Nanobody design against an Actinomycetes head-tail adaptor protein

Target, the head-tail adaptor protein: MSLNQLLTQPLSVQTMGAPTKDAYGDEIPGGLGTPFVVLGFLEQKASVEFQADRDTTVSDWVAHMRVTRLSGATWIPTLIGHLDQITFQGQLFQVNGVPEHAYNPRLQAVSHLICKLVAISG

Starting nanobody, numbered sequentially along the chain: QVQLVETGGGSVQAGDSLTLSCAASERLNSNYDFGWYRQVPGKEREPVAALLEAVLSPNYADSVEGRFTISRDNAKNTMYLRMSSLKPEDTAVYYCAAADARKREYKWKYWGQGTQVTVSS

Structure prediction before any mutation:
């Protein structure tokens, strides 16, 4: 059974634009890009052992995502990074940190993406 | 410019294996993306498999994953699609495609003329 048989749920991704500054030098967050769908699944990790991570809420989430998505008939690499947002079944999440590329030594290749997430309020 | 020629098509029985080849007219370096597509008359061409330089792992349509294997042989300037456990629904004209991956357009530029695969039940 291949990993792609597990990576089947549609995750809606929006990339975060670069931040800018206002007239006083304060940071203005970037805007969200156009949503695109990547197949994968979300996993809720037990909320244990994150006492040293002050930015993490009680519940930790991880997205497992395919390394490509289809746009029409064309495969496109999945581009997702820190602060990008994922929506799944009406729940909003934000990518926390740099996504990991899961390496499969048998394939000598990256098999899928692992993104640590923080649930955020809509 | 770059011409792609598919070979290896034919008629087989369900459960059989078949390997398609796609030979390029000139050397395609590691900066090229490659793909296999198929088309049933009256339907749009659909993706089957791809090797994208940026990803390095093969990509497959869910309907063929686990049964088909895409590969390339740079010394022979040839891309392959090994098809096993063939089903009647795999019957189609198969096309290979290539594009310069460095342009990041993800838009196929060179196409072969296709090879017919027919799978009888």
């Amino acid at each position: 059974m291949s990993l792609n048989q597990l990576l089947t749920q549609p995750l809606s991704v929006q990339t975060m634009g670069a931040p800018t500054k206002d007239a006083y030098g304060d940071e203005i967050p970037g805007g969200l890009g156009t949503p695109f769908v990547v197949l994968g699944f979300l996993e809720q990790k037990a909320s244990v052992e994150f006492q040293a991570d002050r930015d993490t809420t009680v519940s930790d989430w991880v997205a497992h995502m395919r390394v490509t998505r289809l746009s029409g008939a064309t495969w496109i690499p999945t581009l997702i990074g820190h602060l990008d947002q994922i929506t799944f079944q009406g729940q909003l999440f934000q990518v926390n940190g740099v996504p990991e590329h899961a390496y499969n030594p048998r394939l000598q290749a990256v098999s899928h993406l692992i993104c640590k997430l923080v649930a955020i309020s809509g | 410019q770059v011409q792609l020629v598919e070979t290896g098509g034919g008629s087989v029985q369900a459960g059989d294996s078949l390997t398609l080849s796609c030979a390029a007219s000139e050397r395609l370096n590691s900066n090229y993306d490659f793909g296999w597509y198929r088309q049933v008359p009256g339907k749009e061409r659909e993706p089957v498999a791809a090797l994208l330089e940026a990803v390095l792992s093969p990509n497959y349509a869910d309907s063929v994953e686990g049964r088909f294997t895409i590969s390339r042989d740079n010394a022979k300037n040839t891309m392959y699609l090994r098809m096993s456990s063939l089903k009647p629904e795999d019957t189609a004209v198969y096309y290979c495609a290539a594009a310069d991956a460095r342009k990041r357009e993800y838009k196929w530029k060179y196409w072969g003329q296709g090879t017919q695969v027919t799978v009888s039940s």

All structures and binding outcomes described here are computed predictions, not measurements.

1. N59M+Y106N is predicted to weaken binding greatly. In the starting design, CDR2 residue Asn59 hydrogen-bonds to the target's Thr68 and lies against Thr68 and Trp75, while Tyr106 in CDR3 rests on the target's Ile76 and Pro77. The mutant cannot be placed reliably on the target. Methionine lacks the amide for that hydrogen bond, and asparagine offers a nonpolar patch much less than a ring does, so either edit could be responsible. The starting design remains the current lead.

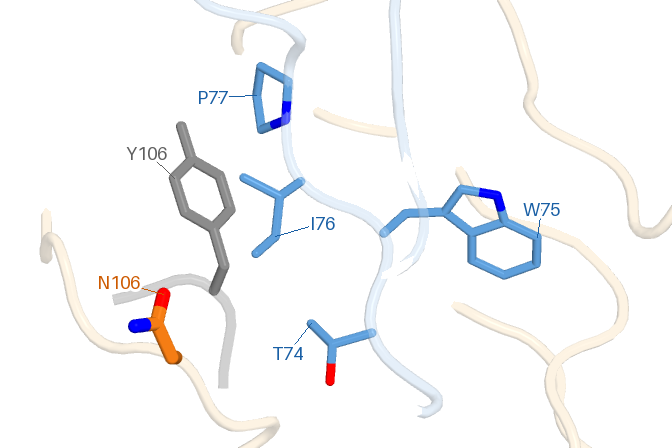
Y106N on the starting pose near target residues Thr74 to Pro77, with the old side chain gray, the new one orange and the target blue. In every panel, a dashed line is a polar contact in that particular model; the discussion ignores those that don't recur across predictions.

2. With L52D+Y106R, the modelled interaction gets much weaker. Leu52 in CDR2 sits against the target's Trp75 and Pro77, next to the patch that Tyr106 covers. Both edits bring a charge to this largely hydrophobic strand, where shedding water is probably costly. No dependable complex emerges, and neither edit is kept.

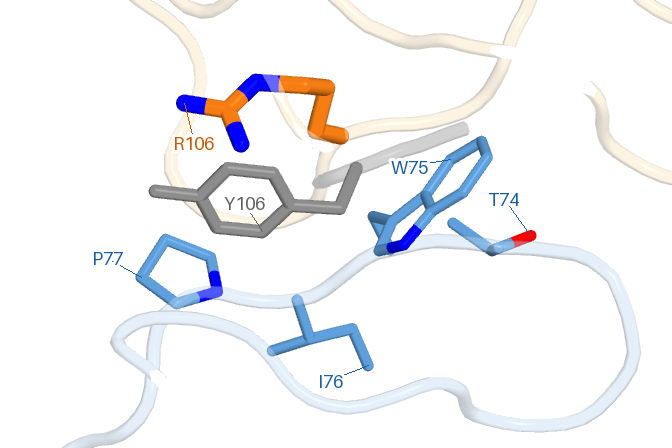
Y106R overlaid on the starting pose, beside target residues Trp75, Ile76 and Pro77.

3. A50F+V55Y is predicted to impair binding severely. These small CDR2 residues already touch the target, Ala50 at Trp75 and Val55 at Val67, Thr68 and Pro77. Aromatic rings may not fit in the same spaces, although the mutant's position is too uncertain to show which one, if either, clashes. Both edits are dropped.

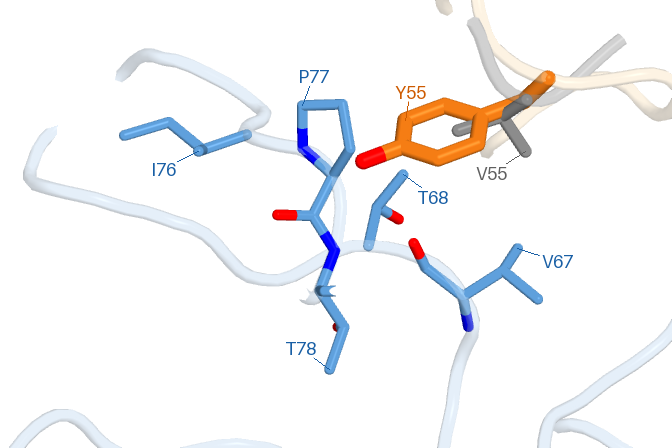
V55Y overlaid on the starting pose, near target residues Val67, Thr68 and Pro77.

4. K103S is predicted to strengthen binding. Neither lysine nor serine at this CDR3 position makes lasting contact with the target, and the differences appear elsewhere. Framework residues Tyr37 and Pro47 leave the target's loop residue Ala73. Tyr37 now lies against Thr74 and hydrogen-bonds to the backbone of Trp75 in place of that of Ala73, and the nanobody's Ser57 gains packing against the target's Val110. A shorter, uncharged side chain may let the nanobody settle differently, but the link is indirect. This mutant becomes the current lead.

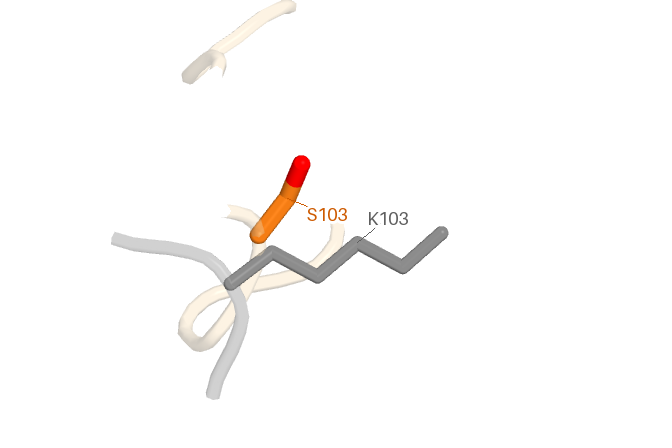
K103S with the earlier nanobody overlaid on the new pose, and no target residue near enough to draw.

5. A50F+Y106I makes the modelled interaction far weaker, leaving no well-defined complex. A bulky ring again replaces the methyl group that meets the target's Trp75. Isoleucine keeps position 106 hydrophobic, but its branched shape may cover the target's Ile76 and Pro77 less well than a flat ring. The two effects cannot be separated, and the current lead stands.

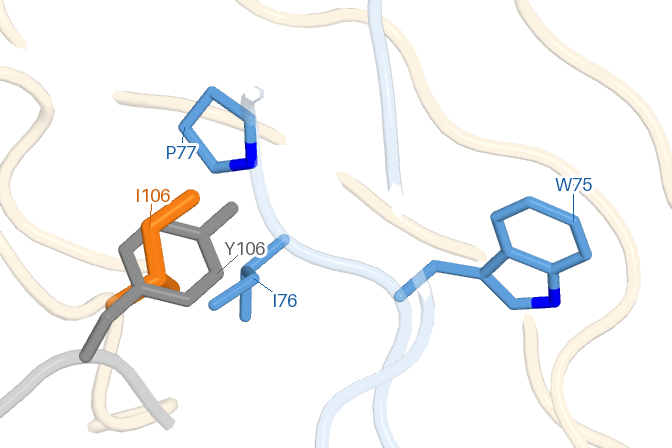
Y106I beside target residues Trp75, Ile76 and Pro77.

6. Y106E is predicted to weaken binding sharply. This single edit shows that position 106 matters in its own right, since the nanobody no longer has a reliable placement. A carboxylate is likely a poor substitute for tyrosine against the nonpolar side chains of the target's Ile76 and Pro77. Tyr106 is retained.

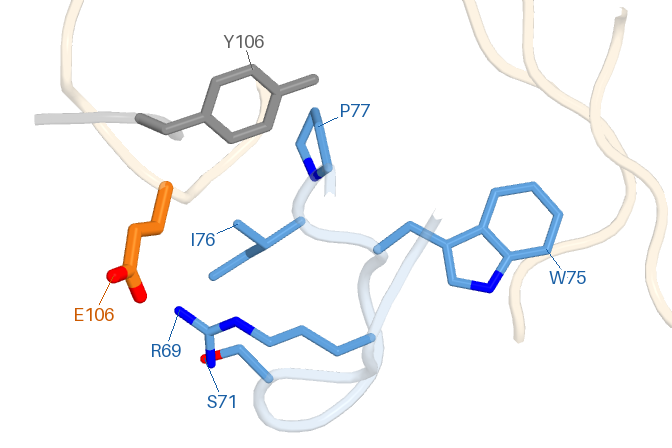
Y106E overlaid on the current lead's pose, with target residues Arg69, Ser71 and Trp75 to Pro77.

7. For V55A+N59F, the modelled interaction is much weaker. In the current lead, Val55 touches the target's Val67 and Val110, while Asn59 hydrogen-bonds to Thr68 and leans on Trp75. Alanine shortens the reach toward the two valines, and phenylalanine adds bulk with no way to keep the hydrogen bond. Either could explain why the mutant finds no clear binding position, and neither is carried forward.

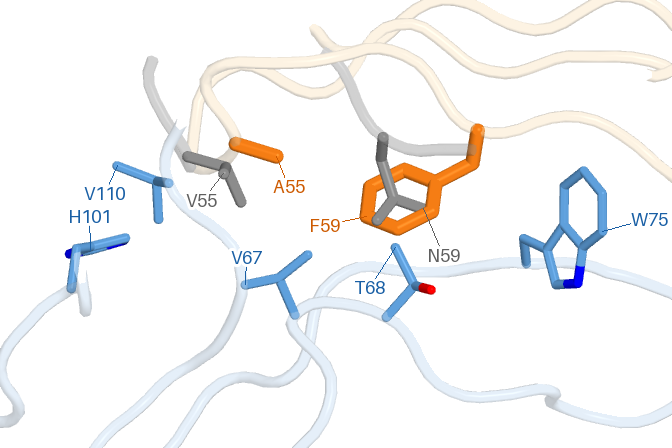
V55A+N59F among target residues Val67, Thr68, Trp75, His101 and Val110.

8. N31K+L56F is predicted to improve binding. Position 31 in CDR1 and position 56 in CDR2 have no persistent target contact before or after. Elsewhere, the nanobody's Pro58 gains contact with the target's Ala109 and its Glu65 with Leu107, while Val55 moves off Val67. This suggests a small shift of CDR2 toward the target's Leu107 to Val110 stretch, though the contacts do not reveal which edit causes it. Both pass into the current lead.

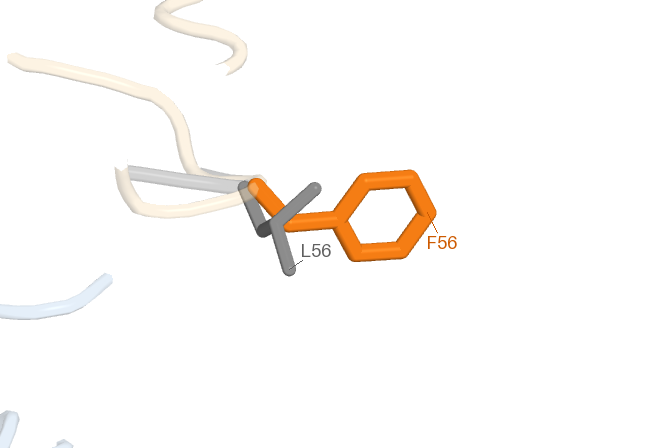
L56F, with no target residue close enough to be shown.

9. With F34M+A54S, the modelled interaction gets stronger. Position 34 in CDR1 stays out of steady contact with the target. In CDR2, Ala54 only grazes the target's Leu79 and His101, and serine also brushes Pro77, while the neighbouring Val55 firms up its packing against the target's Val110. Subtle changes in loop shape are a plausible cause, but neither edit can be credited alone. The mutant takes over as the current lead.

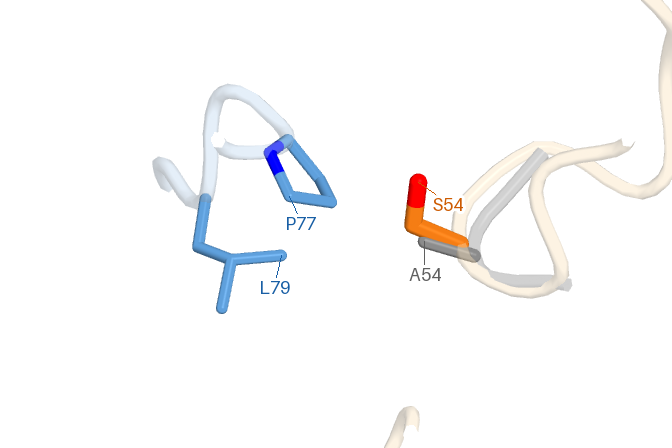
A54S next to target residues Pro77 and Leu79.

10. D33E is predicted to impair binding heavily. Asp33 in CDR1 makes only glancing contact with the target's Pro77, yet one extra methylene with the same charge leaves the complex poorly defined. So slight a contact does not explain the result. The longer side chain might crowd the interface or disturb the nanobody's own loops, and Asp33 stays.

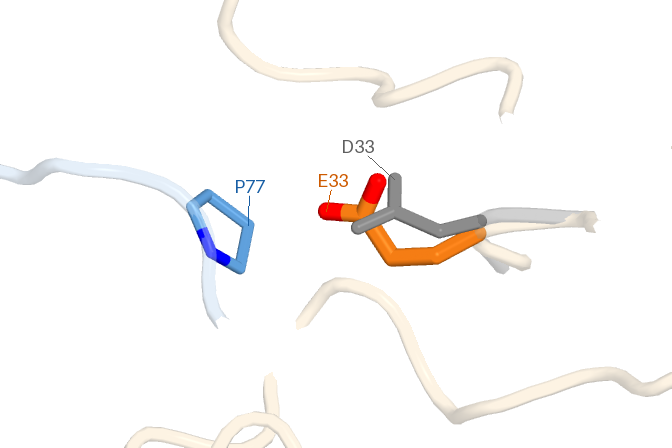
D33E overlaid on the current lead's pose, near target residue Pro77.

11. D33E+S57Y is predicted to weaken binding greatly. Ser57 in CDR2 nestles against the target's Val110 and hydrogen-bonds to its backbone, an arrangement that a long tyrosine is unlikely to reproduce. However, D33E alone already removes any reliable placement, so the same result here says little about S57Y. The current lead is unchanged.

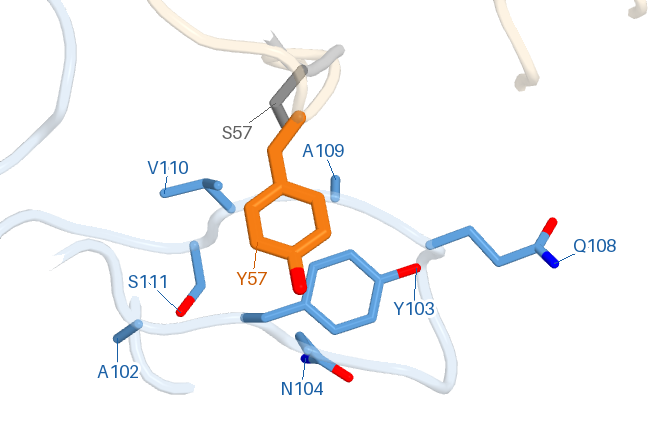
S57Y overlaid on the current lead's pose, near target residues Ala102 to Asn104 and Gln108 to Ser111.

12. S57D+Y106W leaves the modelled interaction far weaker. Aspartate puts a charge where serine meets the target's Val110, and unlike a hydroxyl it normally cannot donate a hydrogen bond. Tryptophan keeps an aromatic face for the target's Ile76 and Pro77, but is larger than tyrosine and differently shaped. With no trustworthy structure, the loss cannot be assigned to one edit, and both are discarded.

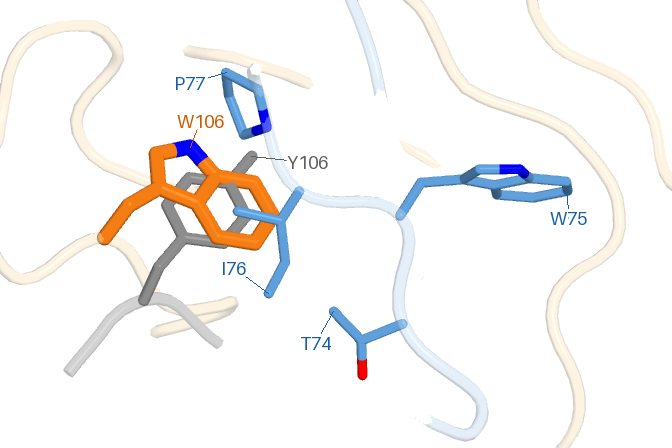
Y106W beside target residues Thr74, Trp75, Ile76 and Pro77.

13. Y106F is predicted to impair binding severely. The ring that covers the target's Ile76 and Pro77 is preserved and only the hydroxyl goes, yet the nanobody's position becomes uncertain. Tyr106 shows no hydrogen bond to the target, so its contacts do not account for this. The hydroxyl may help hold CDR3 in shape, and a need for tyrosine itself would fit every substitution tried here. The edit is not kept.

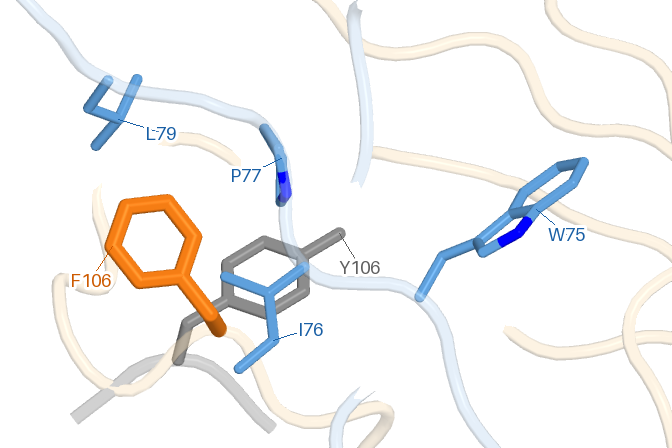
Y106F overlaid on the current lead's pose, with target residues Trp75, Ile76, Pro77 and Leu79.

14. With S54G, the modelled interaction gets much weaker and no clear binding position remains. Ser54 only skims the target's Pro77, Leu79 and His101, so little direct contact is at stake. Both alanine and serine support a modelled complex, which suggests that glycine makes CDR2 too flexible or removes a useful bit of bulk. The current lead keeps Ser54.

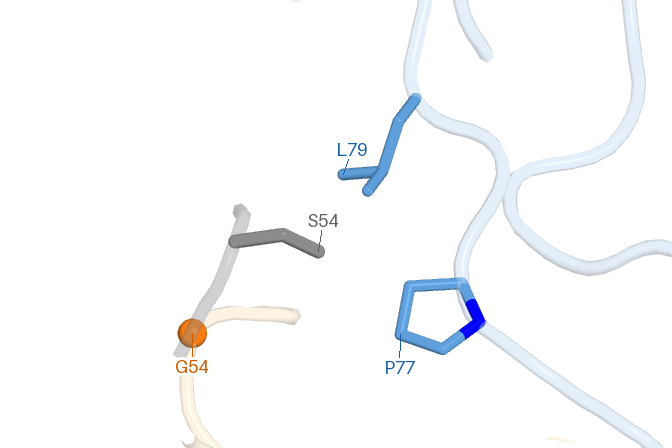
S54G near target residues Pro77 and Leu79.

15. V55A is predicted to weaken binding sharply. Val55 now lies against the target's His101 and Val110, and removing two methyl groups is enough to leave the complex ill-defined, probably because alanine cannot fill that space. This edit may therefore also account for the result of mutant 7, which leaves the effect of N59F unknown. Val55 is retained.

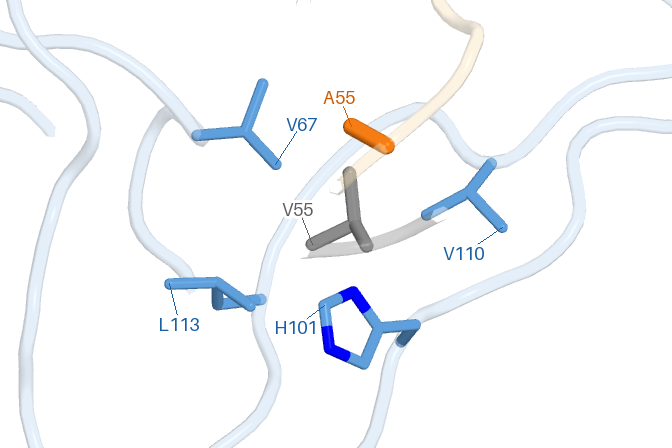
V55A among target residues Val67, His101, Val110 and Leu113.

The best design overall is mutant 9, which carries N31K+F34M+A54S+L56F+K103S. It has a confidently modelled interface and is predicted to bind far more strongly than the starting nanobody.

Its sequence: QVQLVETGGGSVQAGDSLTLSCAASERLNSKYDMGWYRQVPGKEREPVAALLESVFSPNYADSVEGRFTISRDNAKNTMYLRMSSLKPEDTAVYYCAAADARSREYKWKYWGQGTQVTVSS

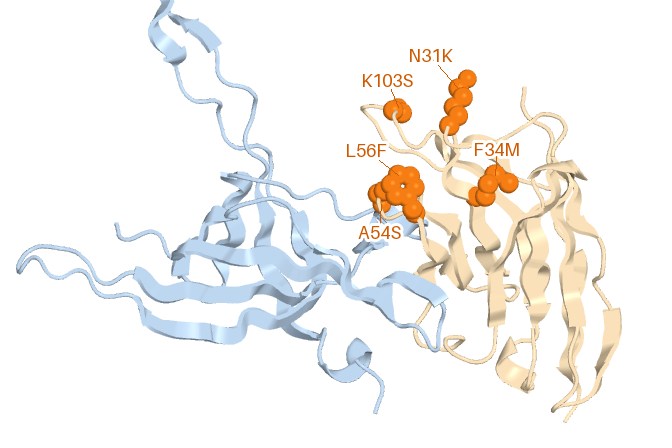
The whole final complex, with the target pale blue, the nanobody pale orange and the side chains that differ from the start as orange spheres.

The predictions favor a binder that covers the target's strand from Thr74 to Pro77 with hydrophobic and aromatic side chains. The nanobody's Pro47, Ala50 and Asn59 surround the target's Trp75, its Tyr37 and Trp108 hydrogen-bond to that residue's backbone, and its Tyr37, Trp108 and Trp111 meet Thr74. Over the target's Ile76 and Pro77, tyrosine is the favored residue at position 106, where even phenylalanine falls short.

At a second patch, the models favor compact CDR2 side chains: Val55 against the target's His101 and Val110, Ser57 bonded to the backbone of Val110, and Pro58 on Ala109. Polar contacts complete the interface, with the nanobody's Asn59 bonded to the target's Thr68, its Asp62 forming a salt bridge with Arg66, and its Asp62 and Glu65 bonded to Asn4.

Single edits argue against replacing the nanobody's Tyr106, shrinking Val55, lengthening Asp33 or putting glycine at 54. Bulky residues at 50, 55, 57 and 59 and negative charges at 52 and 57 also look unfavorable, but are seen only alongside other edits. Every predicted gain comes from positions with little or no direct target contact, so the predictions favor preserving the contact residues and adjusting the loops around them.